Scientist: The binder covers a mostly beta-strand face of complement C1q-like protein 4 from Sparus aurata, where hydrophobic side chains lie beside small polar ones.

The target sequence is: MIMFYFMVDKVMFTAVAAQGGNFGPFPTNRTLKFDTIITNVGGGYDNTSGEFTAPLTGVYYFTFSYEAKEDNKSGLSLMKNSSVIVKGADNNKKGEYLTDNGGNSAILQLQSGDKVSVQLPANHCVWTADNTTSFSGFLIAK

The starting design, a three-helix minibinder of 66 residues, is: DSEEEILKKVRKLAAAAVKEIAKRMGITDPKEIKVLRKIFERNFIQMYKRNQDTSLDELFKLIKKN

A model of the two together, with the target as the first chain:
């Protein structure tokens, strides 16, 4: 029997920021803690630190999105360990309307123990209600 | 195609991606899948609006392949 070929390594999280109201502004950069777990297969996301720790070496997909109120400066950065990987992009380029939304995505090769998080830059805000500010990741391939 | 028709296709791609991810991860609760679908639909629409639709197709192919 070839049991080994049917094992699936399962790593996925999706969490939302649901503290209520605006998060920020702060005078320094802050890790955004996505406090409300939608799913956390494999246990890699820690909602008390706001960090995903890769339990397996492999290729991962990450995505984050945020809502921002029009009168507040908004933005988020995806972090790998201490490095900025991508920053949130404004959705306005596709439409003629102002939008309160932003986000970005990345595919990253990680080593076991690497940490991925979302940082709010100094003097920025994001909205933390209605499941509109979210962070997800999952293992694509070992 | 109109923008409305393209967004409908993007939502369908996100729904298909969530279906495959849920199957792979062993997520079976329909209520959990529904919440995940809404979140991923929003994220996929944002990727499309940033001209990342080619990346969406490649991501889906990678999910199906692995």
């Amino acid at each position: 029997m070839i049991m080994f070929y049917f094992m699936v390594d399962k790593v996925m999280f999706t969490a939302v920021a649901a503290q209520g109201g605006n998060f920020g502004p702060f005078p320094t950069n802050r890790t955004l803690k996505f406090d409300t777990i939608i799913t956390n297969v494999g246990g890699g996301y820690d909602n008390t630190s706001g960090e995903f720790t890769a339990p397996l070496t492999g290729v991962y997909y990450f995505t984050f999105s945020y809502e921002a109120k029009e009168d507040n400066k908004s933005g988020l950065s995806l972090m790998k360990n201490s490095s900025v990987i991508v920053k949130g992009a404004d959705n306005n380029k596709k439409g003629e309307y102002l939008t309160d939304n932003g986000g970005n995505s990345a595919i990253l090769q990680l080593q076991s123990g690497d940490k991925v998080s979302v940082q709010l830059p100094a003097n920025h805000c994001v909205w933390t209600a209605d499941n509109t500010t979210s962070f997800s990741g999952f293992l694509i391939a070992k | 195609d109109s923008e409305e028709e393209i967004l409908k296709k993007v939502r369908k791609l996100a729904a298909a991606a969530v279906k495959e991810i849920a199957k792979r991860m062993g997520i079976t609760d329909p209520k959990e899948i529904k919440v995940l679908r809404k979140i991923f639909e929003r994220n996929f629409i944002q990727m499309y609006k940033r001209n990342q639709d080619t990346s969406l197709d490649e991501l889906f192919k990678l999910i199906k392949k692995n």

How should I read the outcomes?

Colleague: Every structure and outcome here is a computed prediction, not a laboratory measurement. Edited residues always belong to the binder, and the partners they touch belong to the target. Each trial is compared with the template, the best design so far.

Scientist: The first trial changes arginine 24 to methionine and glutamine 52 to phenylalanine. Arg24, in helix 1, hydrogen-bonds to the backbone of Leu139 and Ile140; Gln52, in helix 3, grazes Asn104. Does the variant gain or lose predicted affinity?

Colleague: It loses a great deal, and no reliable binding arrangement emerges. Methionine cannot supply arginine's hydrogen bonds, which may matter, but either edit could be responsible.

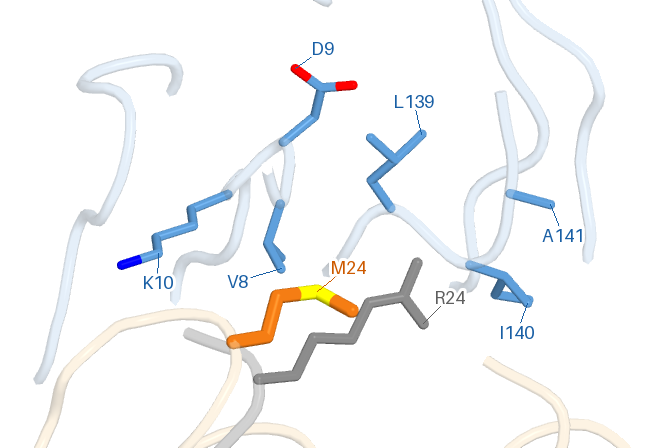
Arginine 24 to methionine, overlaid on the earlier pose near Leu139 and Ile140, with the old side chain gray, the new one orange and target residues blue. These views use one predicted model apiece and draw its polar contacts as dashes; the text follows the consensus of the predictions, so the two can differ.

Scientist: Next come methionine 25 to phenylalanine and glutamine 46 to asparagine. Met25, in helix 1, rests on Lys10, Val11 and Met12; Gln46, in helix 2, skims Ser65 and the region around Gly102. Is this expected to keep, gain or lose binding?

Colleague: Likely to gain, so both edits enter the template. Phe25 additionally reaches Phe138, and Asn46 hydrogen-bonds to Ser65 and the Gly102 backbone, though some contacts elsewhere lapse. Aromatic packing, a better-placed amide or both may explain it.

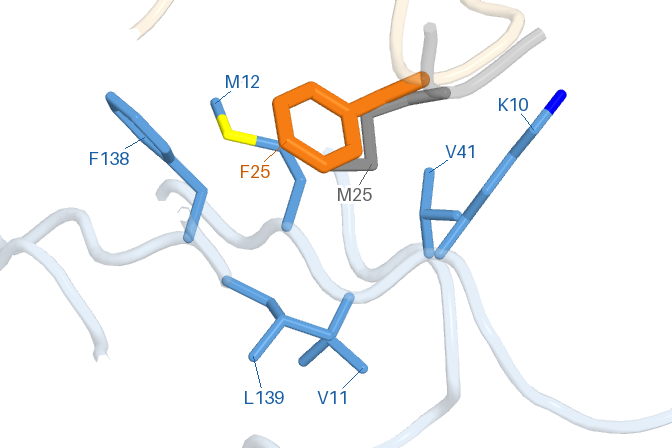
Methionine 25 to phenylalanine, with target Lys10, Val11, Met12 and Phe138.

Scientist: Is predicted binding better after isoleucine 27 to alanine and glutamine 52 to arginine? Ile27, in a loop, only brushes Met12, Thr39 and Val41, as Gln52 does Asn104.

Colleague: No, it's far worse, with no dependable placement on the target. Such light contacts don't explain so large a loss.

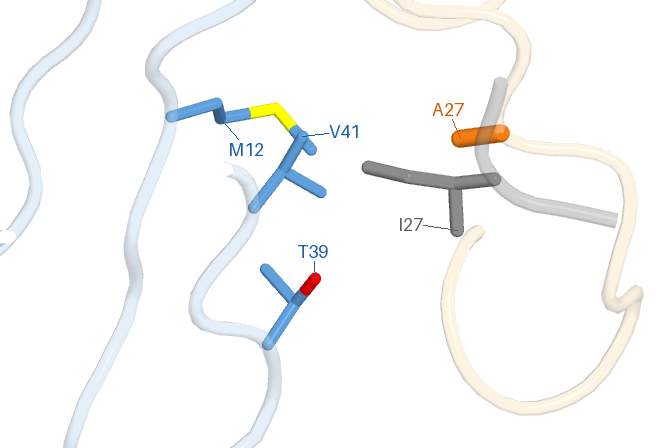
Isoleucine 27 to alanine, with target Met12, Thr39 and Val41.

Scientist: In helix 2, Glu32 leans on Ile38, and Asn43 sits loosely by Thr63 and Ser65. What would you anticipate from glutamate 32 to aspartate with asparagine 43 to lysine?

Colleague: A steep decline in modelled binding. The binder sits differently, with Asp32 at Ser105 and Ile107, and Lys43 at Phe6 and the Lys142 backbone. A long, charged lysine may not fit the original site, although the shorter acid could contribute.

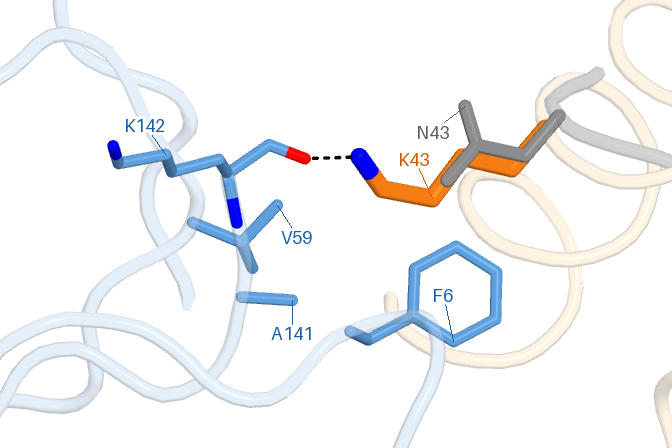
Asparagine 43 to lysine, with the old binder overlaid on the new pose near target Phe6 and Lys142.

Scientist: Also in helix 2, take phenylalanine 40 to tyrosine and arginine 42 to methionine. Phe40 lies against Met12, Ser136 and Phe138, and Arg42 against Thr132. Is this predicted to be the better binder?

Colleague: No, predicted comparable, so the template stays. Tyr40 keeps only Ser136, while Met42 touches Ser65 and Thr132. New packing elsewhere, including binder Ile27 and Leu36 on target Met12, may offset the losses.

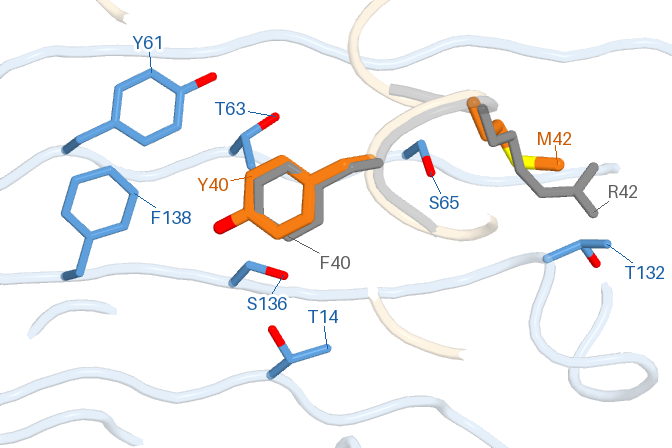
Arginine 42 to methionine and phenylalanine 40 to tyrosine, with target Ser65, Thr132, Ser136 and Phe138.

Scientist: In helix 3, Gln52 still grazes Asn104, and Ser55 has no lasting partner. With glutamine 52 to arginine and serine 55 to leucine, is modelled binding tighter or looser?

Colleague: Tighter, and both edits are carried forward. Arg52 hydrogen-bonds to Asn104 and the Ser105 backbone, Leu55 covers Ser105 and Ile107, and binder Asn43 regains a bond to Thr63. Arginine's reach and leucine's nonpolar bulk plausibly secure this helix. The earlier loss involving Arg52 now seems more likely tied to Ala27, unless arginine needs Leu55 beside it.

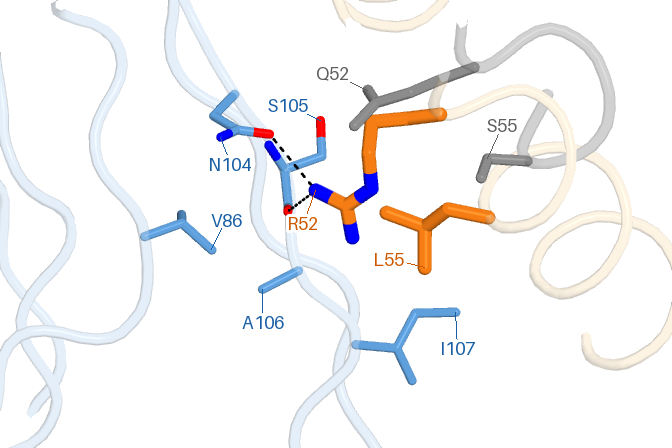
Glutamine 52 to arginine and serine 55 to leucine, with target Asn104, Ser105 and Ile107.

Scientist: Now glutamate 32 to histidine, phenylalanine 40 to leucine and lysine 49 to methionine. Glu32 contacts Ile38, Phe40 contacts Met12, Ser136 and Phe138, and Lys49 contacts Tyr97. Tell me whether predicted affinity rises or falls.

Colleague: It falls sharply, leaving no trustworthy pose. Leucine may fill the aromatic ring's space poorly, but this trial cannot separate the three edits.

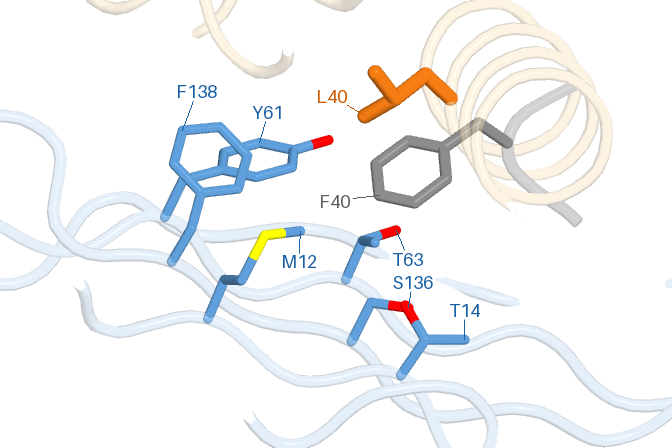
Phenylalanine 40 to leucine, with target Met12, Ser136 and Phe138.

Scientist: Arg52 bonds to Asn104 and Ser105, while Leu55 covers Ser105 and Ile107. Should arginine 52 to leucine with leucine 55 to asparagine keep, gain or lose binding?

Colleague: It is expected to lose heavily. Leu52 hardly reaches Asn104, and Asn55 finds no stable partner. This suggests that the strand suits a hydrogen-bond donor at binder position 52 and a hydrophobic group at 55.

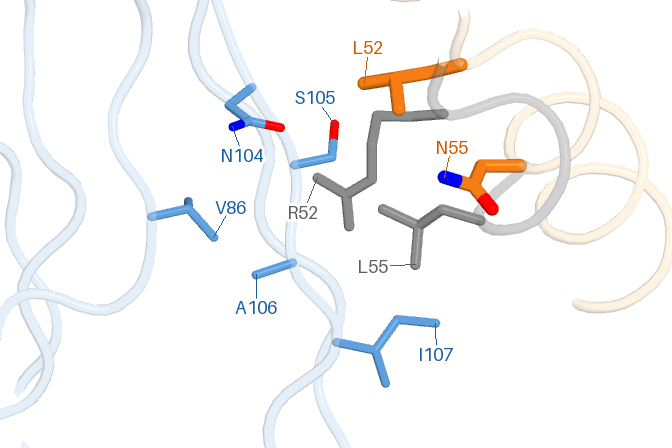
Arginine 52 to leucine and leucine 55 to asparagine, with target Asn104, Ser105 and Ile107.

Scientist: Consider lysine 8 to arginine, methionine 47 to leucine and arginine 50 to lysine. Lys8 makes no sustained contact. In helix 2, Met47 touches Ser105, and Arg50 meets Asn91, Asn104 and the Lys87 backbone. Is computed binding better, or not?

Colleague: Better, yes, and all three join the template. Leu47 touches Asn104 as well as Ser105, and Lys50 hydrogen-bonds to the backbone of Gly88 and Ala89. Its amine may suit that loop's carbonyls. Arg8 remains unengaged, making the other edits likelier contributors.

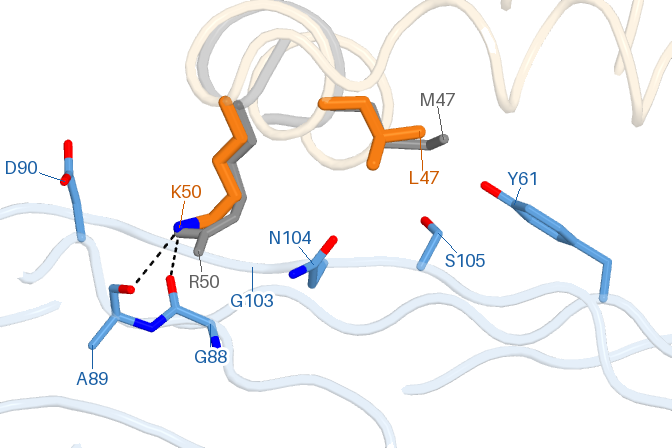
Arginine 50 to lysine and methionine 47 to leucine, with target Gly88, Ala89, Asn104 and Ser105.

Scientist: Arg24 now bonds to the Ile140 backbone, and Phe40 rests on Ser136 and Phe138. What do you anticipate from arginine 24 to lysine with phenylalanine 40 to methionine?

Colleague: A large predicted decline. Lys24 only skims Ile140 and its surroundings, and Met40 holds no contact. Preserving charge and hydrophobicity seems insufficient; reach or ring shape probably matters too.

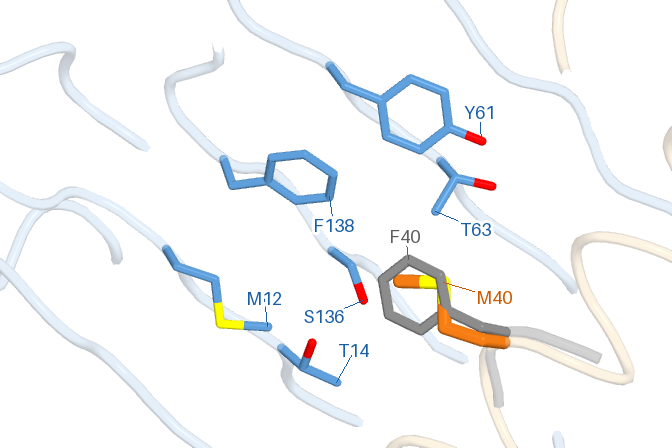
Phenylalanine 40 to methionine, with target Ser136 and Phe138.

Scientist: Take isoleucine 21 to leucine, asparagine 43 to serine and lysine 49 to arginine. Ile21, in helix 1, sits on Met12 and Phe138, Asn43 bonds to Thr63 and Ser65, and Lys49 now lacks a regular partner. Is this predicted to bind better?

Colleague: No, predicted far worse. Leu21 keeps the same partners, and Arg49 just brushes Lys93 and Asp100. Ser43 retains Thr63 but loses Ser65, while binder Asn46 loses its packing against Gly102 and Gly103. Serine may be too short to bridge the site, though its effect isn't isolated.

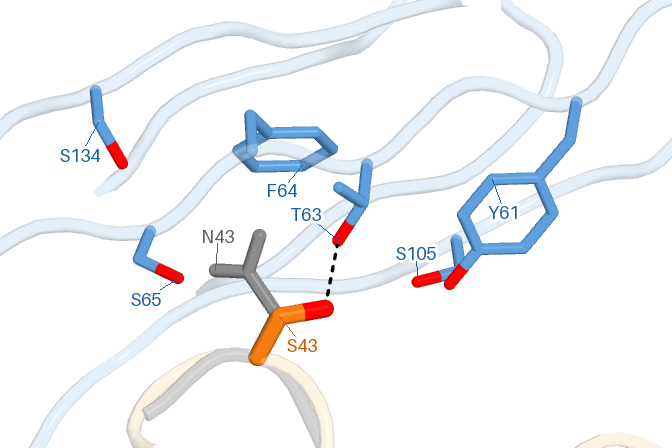
Asparagine 43 to serine, with target Thr63 and Ser65.

Scientist: Val35, in helix 2, touches Ile38, and Lys49 remains free. Does valine 35 to phenylalanine with lysine 49 to arginine give a tighter or looser binder?

Colleague: Much looser, as modelled. Phe35 adds Val16 and Asn131, and Arg49 stays unengaged, but binder Asn46, Leu47 and Lys50 all lose contacts. The bulky ring may shift the helix. Arg49 appears in the previous trial too, so it cannot be cleared.

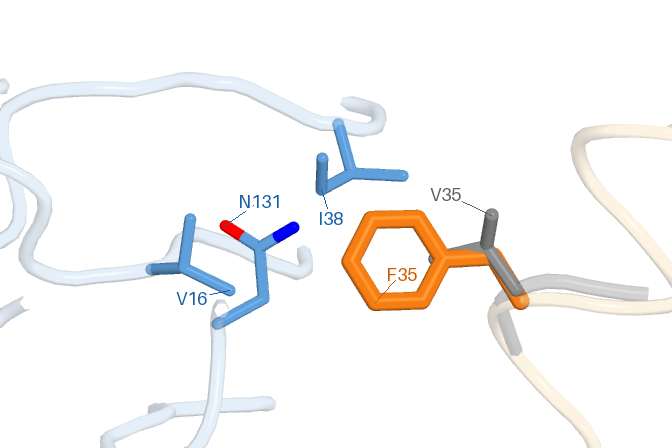
Valine 35 to phenylalanine, with target Val16, Ile38 and Asn131.

Scientist: Next are arginine 24 to lysine, glutamate 32 to glutamine and asparagine 43 to serine. Arg24 hydrogen-bonds to Ile140, Glu32 to Thr39, and Asn43 to Thr63 and Ser65. Does the variant gain or lose affinity?

Colleague: It loses predicted affinity. Gln32 bonds to the Ile38 backbone, while Lys24 and Ser43 again miss the Ile140 and Ser65 bonds, a plausible cause. The drop is milder than in the earlier trials containing those two edits, hinting that their companions there also did harm.

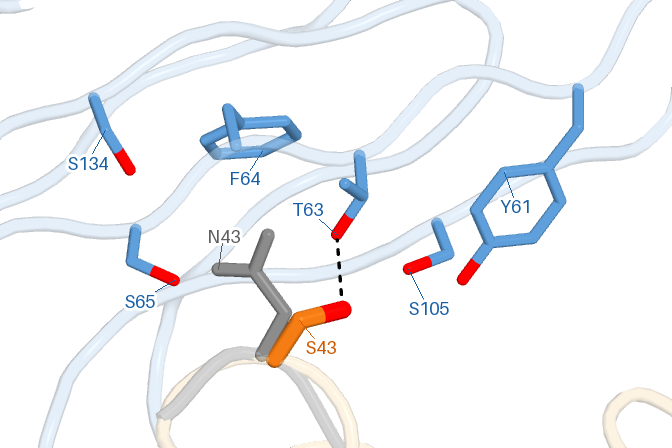
Asparagine 43 to serine, with target Tyr61, Thr63, Ser65 and Ser134.

Scientist: Glu32 meets Ile38 and Thr39, and Ile39, on the same helix, meets Ser134. Is glutamate 32 to glutamine with isoleucine 39 to valine expected to keep, gain or lose binding?

Colleague: Likely to keep it, and the template is unchanged. Gln32 bonds to the Ile38 backbone, and Val39 touches Thr14 and Ser134. These conservative replacements apparently do similar jobs, so the charge at binder position 32 looks dispensable.

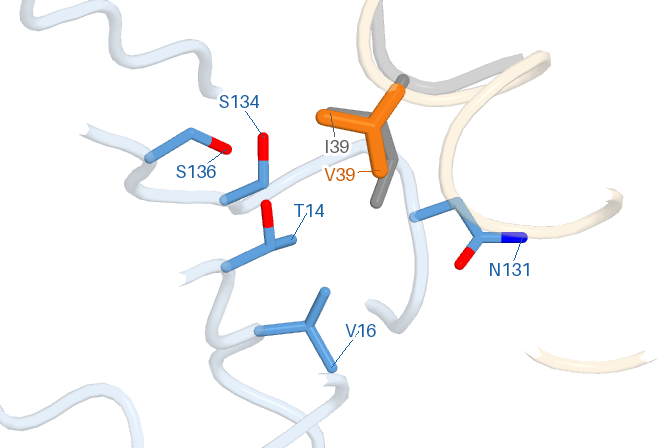
Isoleucine 39 to valine, with target Thr14 and Ser134.

Scientist: Asn43 bonds to Thr63 and Ser65, and Lys50 to Gly88 and Ala89. Is predicted binding better after asparagine 43 to alanine and lysine 50 to leucine?

Colleague: No, much worse. The binder adopts another pose, with Ala43 on Tyr61 and Phe138, and Leu50 grazing Ile107. Neither side chain can hydrogen-bond, so the helix probably loses the polar contacts that position it.

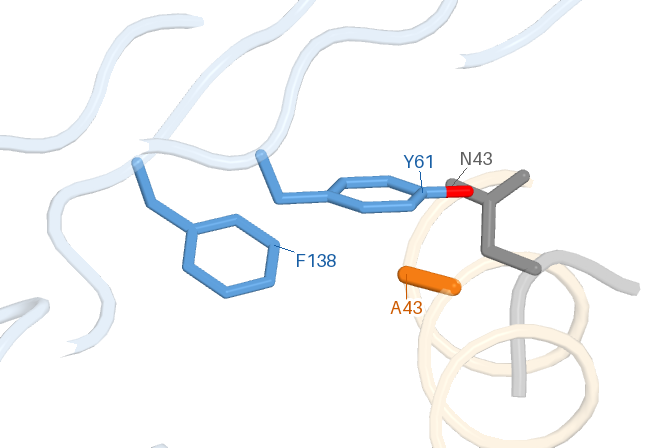
Asparagine 43 to alanine, with the old binder overlaid on the new pose near target Tyr61 and Phe138.

Scientist: What would you expect from glutamate 32 to serine and asparagine 66 to phenylalanine? Glu32 engages Ile38 and Thr39, and the terminal Asn66 touches Ala141.

Colleague: A decline in computed binding. Ser32 scarcely reaches Ile38. Phe66 settles on Phe138 and Ile140, but binder Arg24 trades its Ile140 bond for the Asp9 backbone, close to the target's Lys10. Repulsion between those positive charges could contribute, as could serine's short reach.

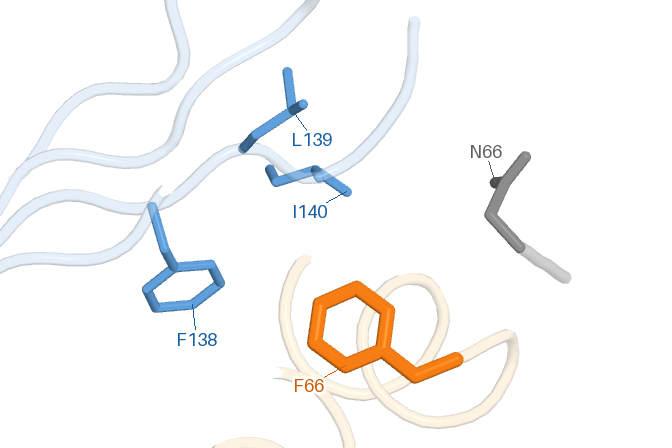
Asparagine 66 to phenylalanine, with the old binder overlaid on the new pose near target Phe138 and Ile140.

Scientist: Consider isoleucine 39 to glutamine, arginine 52 to histidine and glutamate 58 to tryptophan. Ile39 touches Ser134, Arg52 bonds to Asn104 and Ser105, and Glu58, in helix 3, lies on Ile107. Is this predicted to be the better binder?

Colleague: No, far worse, without a credible docked arrangement. Added polarity, shorter reach and extra bulk, respectively, are all possible causes.

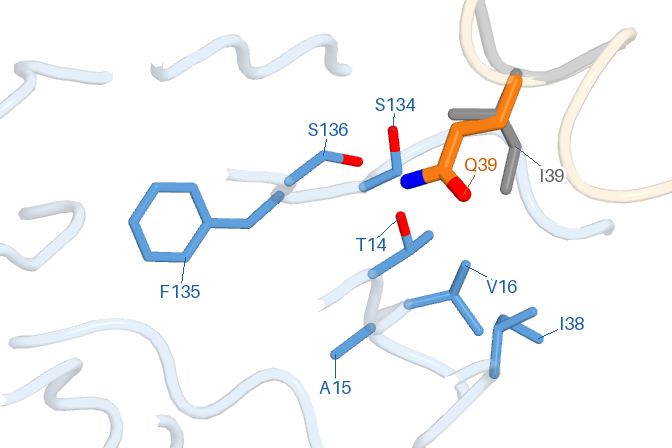
Isoleucine 39 to glutamine, overlaid on the earlier pose near target Thr14 and Ser134.

Scientist: Asn43 bonds to Thr63 and Ser65, while Leu59, in helix 3, nestles among Tyr61, Phe138 and Ile140. Is binding tighter or looser with asparagine 43 to isoleucine and leucine 59 to lysine?

Colleague: Predicted far looser, and the binder's placement becomes uncertain. Both edits look mismatched: a hydrocarbon replaces an amide facing hydroxyls, and a charge enters a hydrophobic patch.

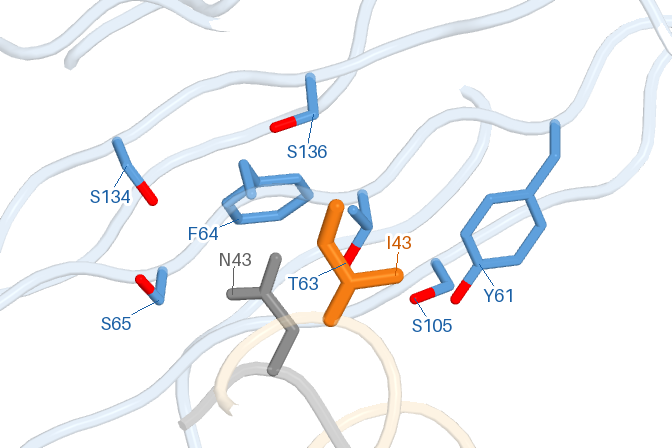
Asparagine 43 to isoleucine, overlaid on the earlier pose near target Thr63 and Ser65.

Scientist: Leu47 rests on Asn104 and Ser105, and Glu58 on Ile107. Tell me whether leucine 47 to isoleucine with glutamate 58 to serine gains or loses affinity.

Colleague: It loses a lot of predicted affinity. Ile47 keeps only Ser105, Ser58 falls out of contact, and binder Lys50 lets go of Gly88. Isoleucine's branching near the backbone may disturb the fit, or serine may be too small to cover Ile107.

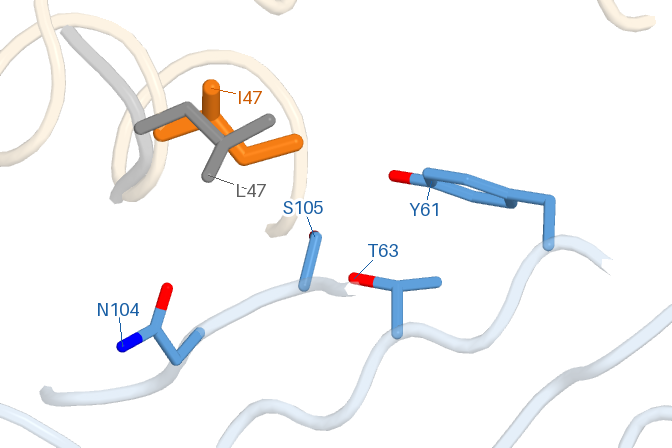
Leucine 47 to isoleucine, with target Asn104 and Ser105.

Scientist: Which design is best overall?

Colleague: The current template, predicted to bind far better than the start, with a confidently modelled interface. It carries Phe25 and Asn46, then Arg52 and Leu55, then Arg8, Leu47 and Lys50.

Its sequence is: DSEEEILRKVRKLAAAAVKEIAKRFGITDPKEIKVLRKIFERNFINLYKKNRDTLLDELFKLIKKN

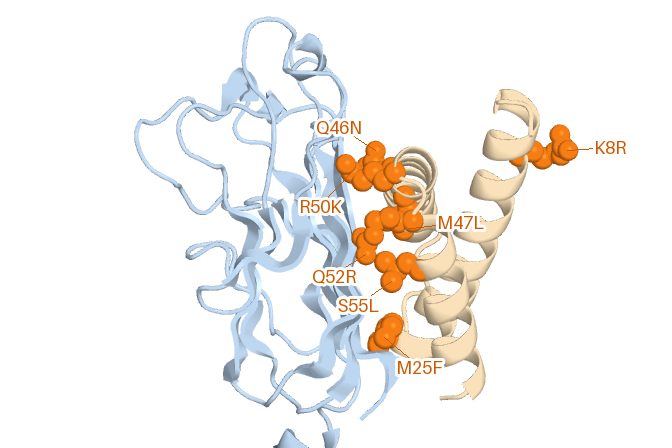
The final complex, with the target pale blue, the binder pale orange and side chains that differ from the start as orange spheres.

Scientist: So what does this target want from a binder?

Colleague: The predictions favor hydrophobic cover beside well-placed hydrogen bonds, although grouped edits leave individual roles inferred. On the binder, Ile21, Phe25, Phe40, Leu59 and Ile63 surround target Phe138, with aromatic rings favored at 25 and 40. Binder Leu55, Glu58 and Leu62 cover target Ile107, and binder Leu47 fits against Asn104 and Ser105.

Among the binder's polar residues, they favor Asn43 bridging the hydroxyls of Thr63 and Ser65, plus donors that reach the target's backbone: Arg24 to Ile140, Asn46 to Gly102, Lys50 to Gly88 and Ala89, and Arg52 to Ser105. Glutamine at 32 with valine at 39 appears tolerated, as does tyrosine at 40 with methionine at 42.

The predictions disfavor variants that replace binder Asn43, shorten or remove the donors at 24 and 52, drop the ring at 40, trim Ile27 or put a charge at 59. They also argue against adding bulk at the rim, as at 35 or 66, when established contacts are lost in exchange.